Engineer: The target is a DUF29 domain-containing protein from Enterobacterales.

Target sequence: MSVICEEYFDIISKKIFSLHDVARIGAIIEPQYTQCKNRSALIFALESVLHTHREENCTIWNPLEGRKALEHLLLQKYKWPLEEIRSLSLTDIVLLLQNELSPANLPEAAQSLLKMYGGLTSRKAFPDFMDAEWDPELYLTIPKPQNW

Starting minibinder: SNPNEGAYFMPPEEDLPFINEEDAVVVSAEEENIDWDDVFDRYLEKKAKRHPGKKFDRDKLRKRFDKHREKFEKEREKFLEKRRQ

Co-folded model of the target and the binder:
Amino acid sequence: MSVICEEYFDIISKKIFSLHDVARIGAIIEPQYTQCKNRSALIFALESVLHTHREENCTIWNPLEGRKALEHLLLQKYKWPLEEIRSLSLTDIVLLLQNELSPANLPEAAQSLLKMYGGLTSRKAFPDFMDAEWDPELYLTIPKPQNW
Amino acid sequence: SNPNEGAYFMPPEEDLPFINEEDAVVVSAEEENIDWDDVFDRYLEKKAKRHPGKKFDRDKLRKRFDKHREKFEKEREKFLEKRRQ
């Protein structure tokens, strides 16, 4: 699973910590450190849900790259006008996908990685979301294996 | 003081794809006398256990370690001052 992997989780984590101006190493300041780990876990969970949806529903005509996986998933689930789905904030997306994002409902590989990295606690979650916390095209930056 | 607040030093493990907190060397900012040579030696010991057979440059690692230590000492002073107020 190229998306559900340690390397991609690390990429997400680096982005979340950078966005919040929180150090991952060296001088560690709580509660912000744990808040960033929690947010990293959530974004990785979202990406795992979208990866699974993409794998199960892509076609040669539309591979459901980027945000399209989310839009198609929500279109199937709620059948809202597509323009309404396209305008959703990260806050709204997380709410609408609350069941799918539950750790118990994630693919087994994602559950294992989240357990290893930690941050599965709402006790120190950031109270709000910024749309910048989720880049739906970030997974495209995962380095390809050098086995071609 | 709020028990959810805290400051500590975690040596740099920038080349790992993930950080397992149970394996990390952690030093609290509240510790009165920090033996940085001991902290560095514990860091090297754990790093060597995680990477058996890997060669690493002790002097380069110490230089990087001290860079993060300097940042931590600044943050430590701010943390301790805040707690006194």

Analyst: All structures and binding outcomes here are computed predictions rather than measurements.

Engineer: What does N4D, in a binder loop, do?

Analyst: It is predicted to improve binding and becomes the parent, the design that the next swap builds on. N4 rests against target K124. D4 keeps that contact, adding a backbone hydrogen bond to K124 and a salt bridge with target R123. A negative charge plausibly suits this basic pair.

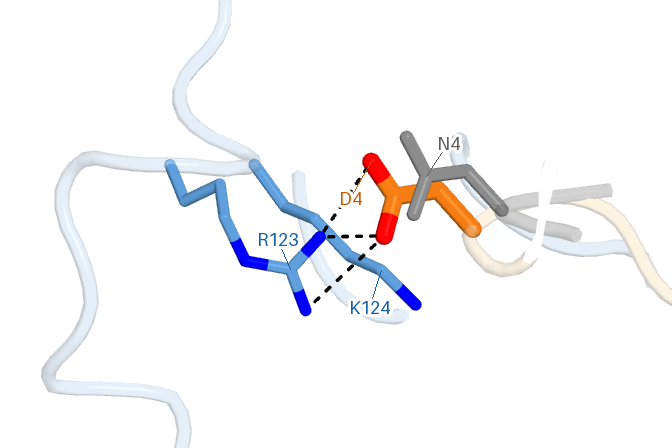
N4D beside target R123 and K124, with the old side chain gray, the new one orange and target residues blue. The close-ups each come from a single predicted structure, whose polar contacts are dashed; a bond that most other predictions lack is treated as absent in the text.

Engineer: And Y8N, in the binder's strand?

Analyst: Predicted affinity is far lower, so Y8 stays. The tyrosine pairs its backbone with target I28, lies against I28 and E30, and hydrogen-bonds to E30. The variant cannot be placed reliably, so the cause is uncertain, though asparagine offers much less surface for packing.

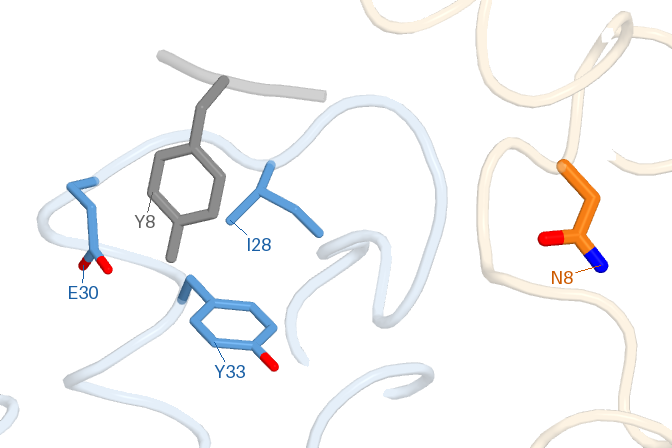
Y8N laid onto the parent's pose, near target I28, E30 and Y33.

Engineer: What about E75L, in the binder's second helix?

Analyst: It scores above the parent and is kept. E75 touches target A27, while L75 also reaches I29, and binder P12 gains contact with target I25. Leucine probably suits these nonpolar strand residues better than a carboxylate does.

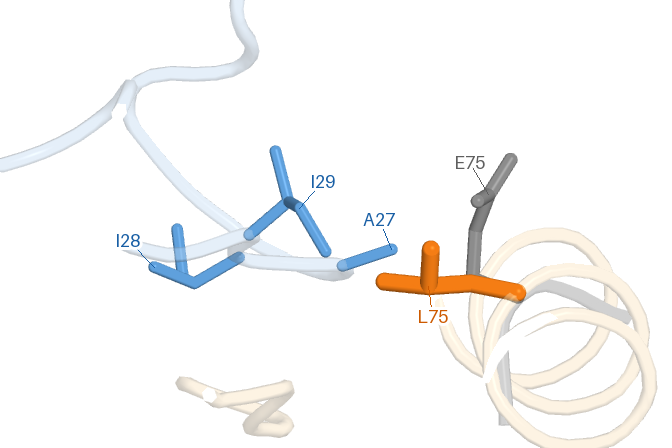
E75L with target A27, I28 and I29.

Engineer: How does a step combining M10L in the strand and E13D in the following loop fare?

Analyst: This is expected to be a stronger binder, and both swaps carry forward. L10 retains methionine's backbone bond to target G26 and contact with I28, and adds Y33. Binder residue 13 only grazes target I25 either way, while binder P12 and P17 lose contact with target I25 and D10, respectively. Leucine's extra packing may help, but neither swap is tested alone.

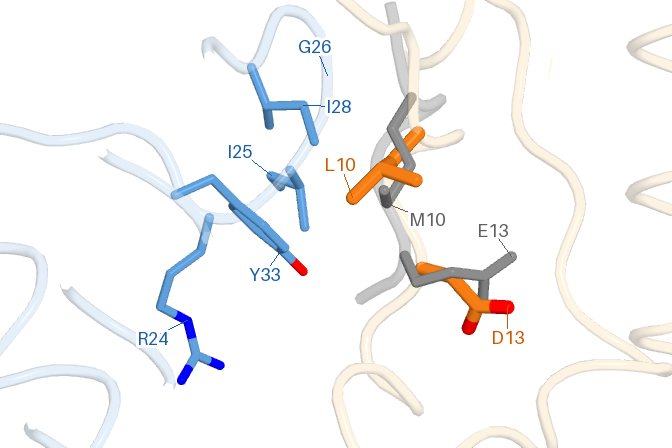
M10L and E13D with target R24, I25, G26, I28 and Y33.

Engineer: What happens with G6H, on the same strand?

Analyst: Predicted binding is about unchanged, and the parent keeps G6. Both residues form a backbone hydrogen bond with target E30. Histidine also leans against E30, and binder Y8 and P12 gain contacts, without evident net benefit.

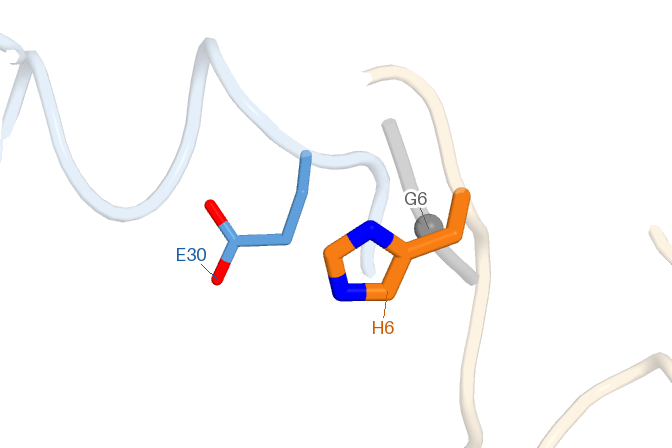
G6H beside target E30.

Engineer: How does Y8R compare?

Analyst: It scores below the parent and is dropped. Arginine preserves the backbone bond to target I28 and the contacts with I28 and E30, and adds a salt bridge to E30. Charge pairing apparently cannot replace what the aromatic ring provides.

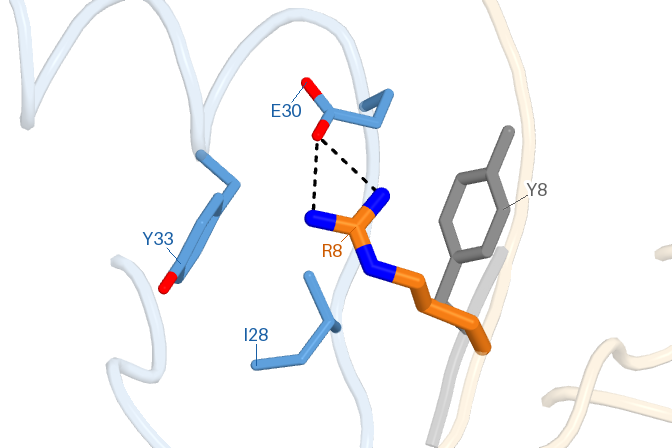
Y8R with target I28, E30 and Y33.

Engineer: And D4W together with Y8L?

Analyst: The pair is predicted to impair binding severely, so neither is kept. In this parent, D4 only brushes target E30, P31 and K124, while Y8 sits against I28 and E30. The variant has no dependable pose. Losing tyrosine is a plausible cause, but tryptophan's share cannot be separated.

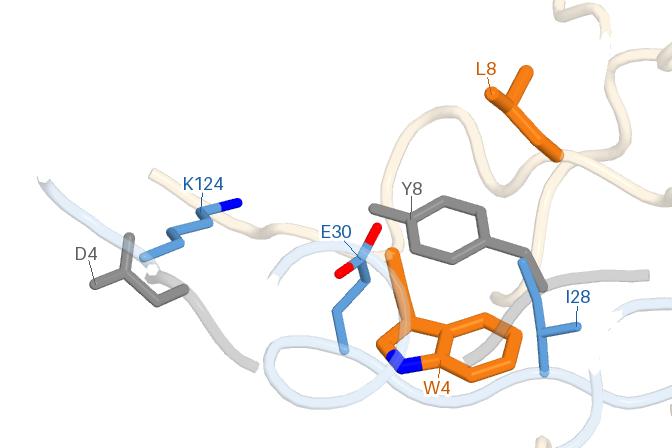
D4W and Y8L laid onto the parent's pose, near target I28, E30 and K124.

Engineer: What does F18I do in the loop after the strand?

Analyst: Predicted affinity is lower, and F18 stays. Phenylalanine spans E6, F9, D10, M116 and Y117 on the target's helices. Isoleucine meets target F9, S13 and Y117, and binder P17 loses Y117. The smaller, branched side chain probably covers this patch less well.

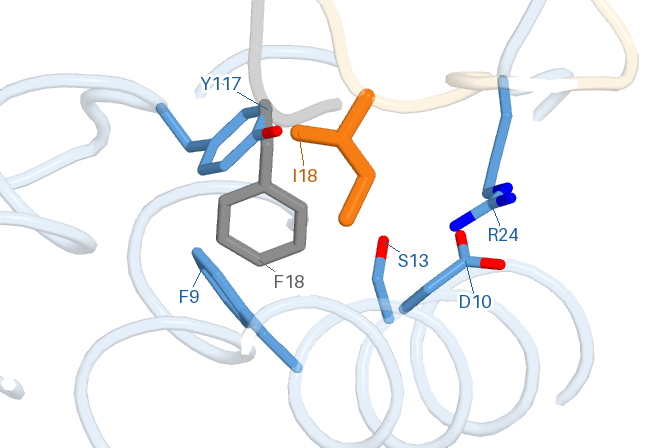
F18I with the parent laid onto the new pose, near target F9, D10, S13, R24 and Y117.

Engineer: What about D4S?

Analyst: It is expected to be a weaker binder, so D4 remains. Both residues only skim target E30, P31 and K124, so local contacts don't explain the result, although binder F18 loses target M116. Aspartate may offer longer-range attraction to the basic patch.

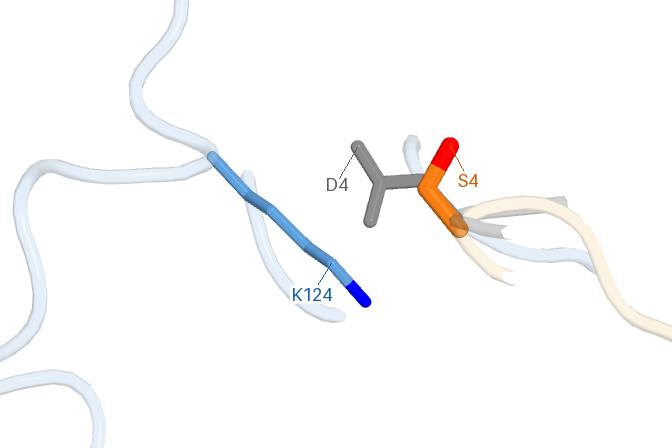
D4S beside target K124.

Engineer: And P11L, at the end of the binder's strand?

Analyst: Predicted affinity is far higher, making this the new parent. P11 has no consistent target contact, and L11 merely grazes target I25, but the pose shifts. Binder P12 and E14 now meet I25, and Y8 hydrogen-bonds to target E30. Meanwhile, binder F9, P17 and F18 lose target G26, Y117 and E6, respectively. Removing proline's backbone constraint may let the strand and loop settle differently.

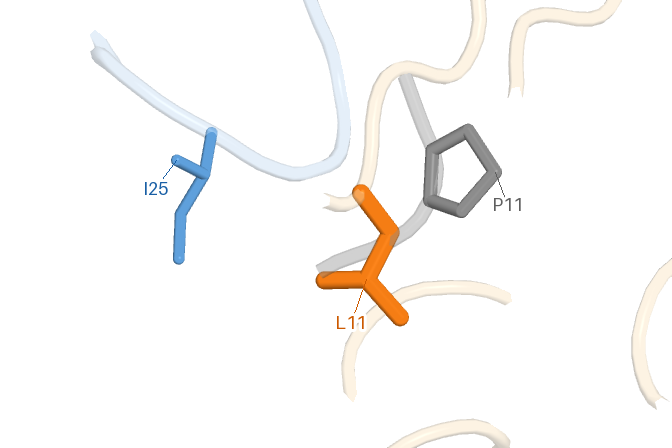
P11L beside target I25.

Engineer: How does F9Y in that strand fare?

Analyst: It scores below the parent and is set aside. Either ring makes only glancing contact with target G26, but binder E14 loses target I25. The contacts don't show why an added hydroxyl has this effect.

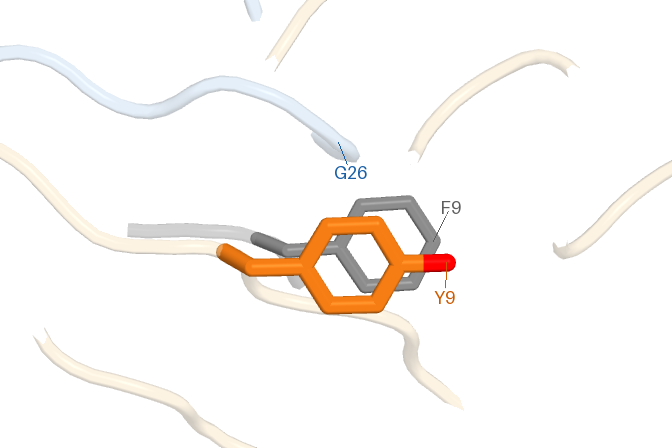
Binder F9Y beside target G26.

Engineer: What happens with Y8P?

Analyst: This is expected to be a much weaker binder, and Y8 stays. No trustworthy pose emerges. Proline lacks both tyrosine's aromatic ring and a backbone amide hydrogen, so it probably disrupts packing and strand pairing at target I28.

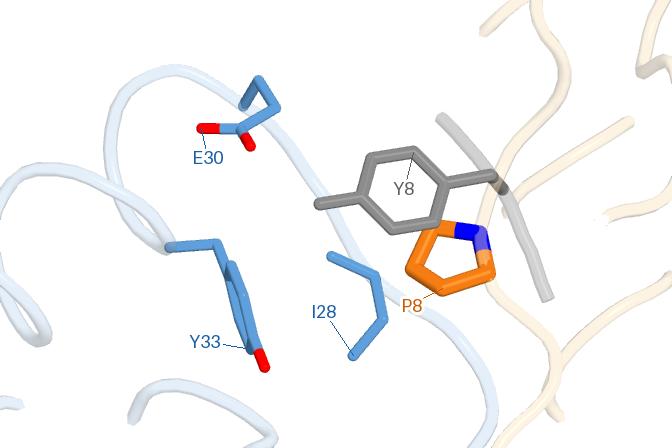
Y8P laid onto the parent's pose, near target I28, E30 and Y33.

Engineer: And the loop swap N20I?

Analyst: It is predicted to impair binding and is not kept. N20 touches target M116, whereas I20 finds no lasting partner. Binder F18 trades its backbone hydrogen bonds to target D10 and R24 for contacts with E6, F9 and M116, suggesting a less favorable loop arrangement.

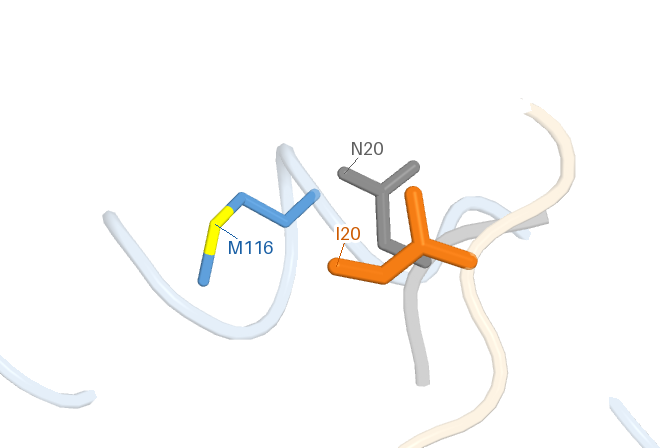
N20I beside target M116.

Engineer: What about H68Y, in the second helix?

Analyst: Predicted affinity is lower, so H68 remains. Both rings lie against target I25 and G26. Elsewhere, binder P17 loses target E6, and F18 gains target Y117 but loses its backbone bonds to D10 and R24. The larger ring may disturb the loop indirectly.

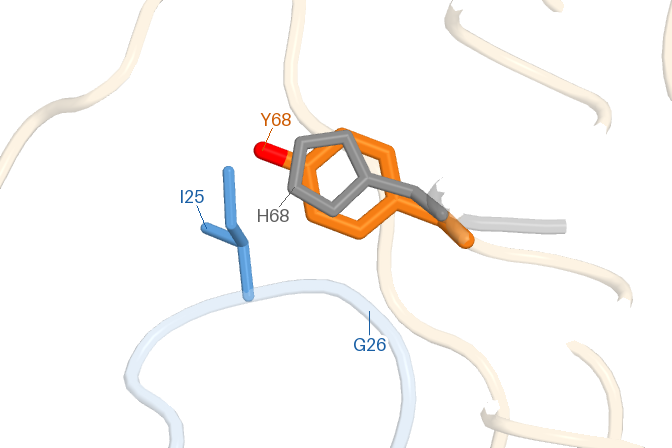
H68Y with target I25 and G26.

Engineer: How do P17K and F18Y do together?

Analyst: They score below the parent, and both are dropped. P17 contacts target E6, E7 and D10, yet lysine hardly reaches D10 despite its complementary charge. Y18 meets target Y117 in place of F18's backbone bonds and contact with I25, and binder I19 loses target E6, F9 and M116. The loop seems to fit less well, though neither swap can be singled out.

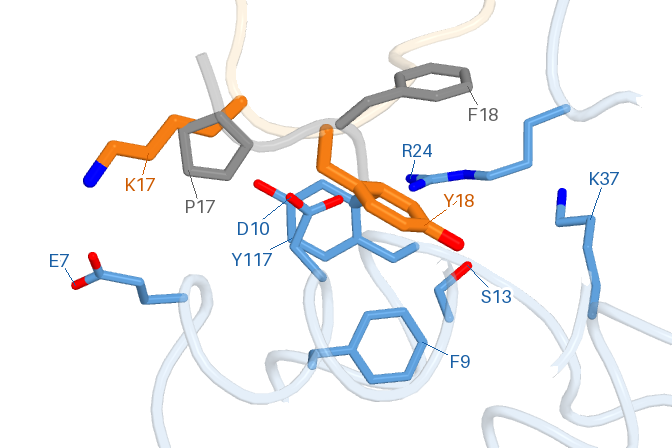
P17K and F18Y amid target residues including E7, F9, D10, R24 and Y117.

Engineer: And a step with D4R plus N20I?

Analyst: Predicted affinity is far lower, and the parent stands. R4 loses aspartate's light touch on target K124. I20 does contact target M116 here, but binder Y8 loses its hydrogen bond to target E30, and E14 loses target I25. Since N20I alone costs less, arginine probably adds to the penalty, perhaps through repulsion from target R123 and K124.

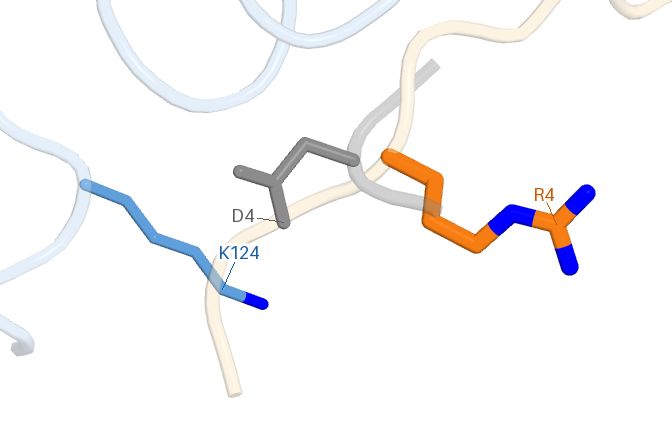
D4R beside target K124.

Engineer: What does Y8R with I19E give?

Analyst: The pair is predicted to impair binding, so neither carries forward. R8 again forms a salt bridge with target E30. I19 nestles among target E6, F9, L113, M116 and Y117, while E19 makes no stable contact, and binder F18 takes over part of that patch. Glutamate likely suits this largely nonpolar site poorly, but Y8R alone scores below an earlier parent, so the blame is unclear.

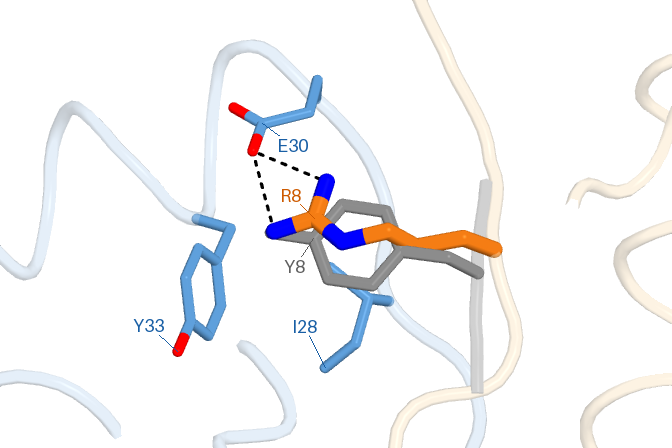
Y8R with target I28, E30 and Y33.

Engineer: What about A7Y, in the strand?

Analyst: It scores far below the parent, which keeps A7. Alanine lightly touches target I28. Tyrosine reaches target I29, but binder Y8 loses its hydrogen bond to target E30, and binder E14 and P17 lose target I25 and E7. The added bulk may push the interface out of alignment.

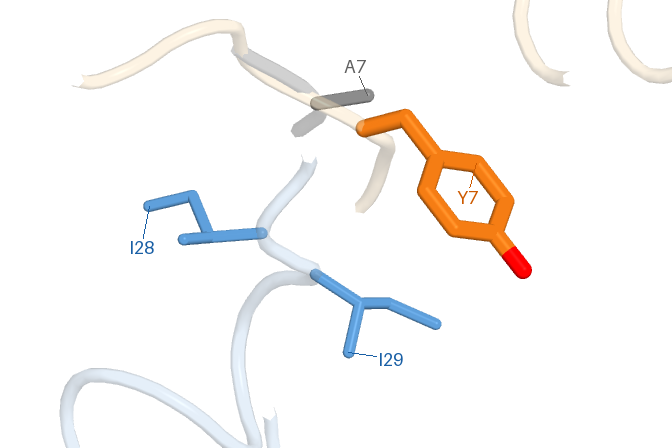
A7Y with target I28 and I29.

Engineer: Which design comes out best overall?

Analyst: The one carrying N4D, M10L, P11L, E13D and E75L. Its predicted affinity is far higher than the starting design's, and its interface is modelled with confidence.

Final sequence: SNPDEGAYFLLPDEDLPFINEEDAVVVSAEEENIDWDDVFDRYLEKKAKRHPGKKFDRDKLRKRFDKHREKFEKLREKFLEKRRQ

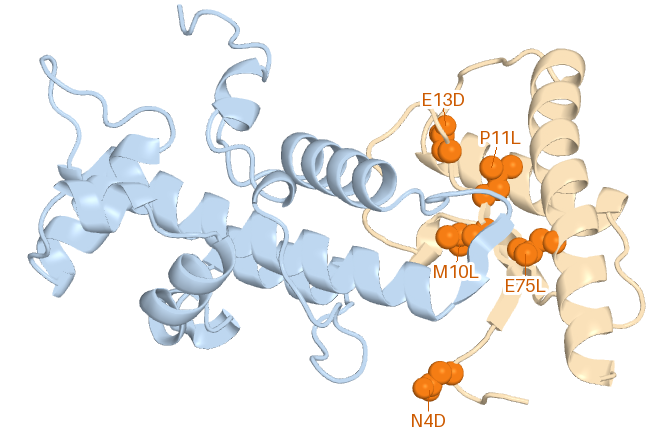
The whole final complex, with the target pale blue, the binder pale orange and side chains that differ from the start as orange spheres.

Engineer: What does this target want from a binder?

Analyst: The predictions favor a strand in which binder G6, Y8 and L10 pair backbones with target E30, I28 and G26. They prefer tyrosine at 8 to every alternative tried, along with small alanine at 7, phenylalanine at 9 and leucine over proline at 11. In the binder's helix, H68 covers target I25 and G26, F72 meets A27, and nonpolar L75 spans A27 to I29.

In the binder's loop, they favor P17 against target E6, E7 and D10, F18 making backbone bonds to D10 and R24, and hydrophobic I19 against the target's helices. Binder N20 touches target M116, and E21 forms a salt bridge with target K37. An acidic residue is preferred at binder position 4, near target K124.

They argue against bulk at 7, proline in the strand, tyrosine at 9 or 68, and probably positive charge at 4 or negative charge at 19. An added contact or salt bridge is not enough by itself to raise predicted affinity.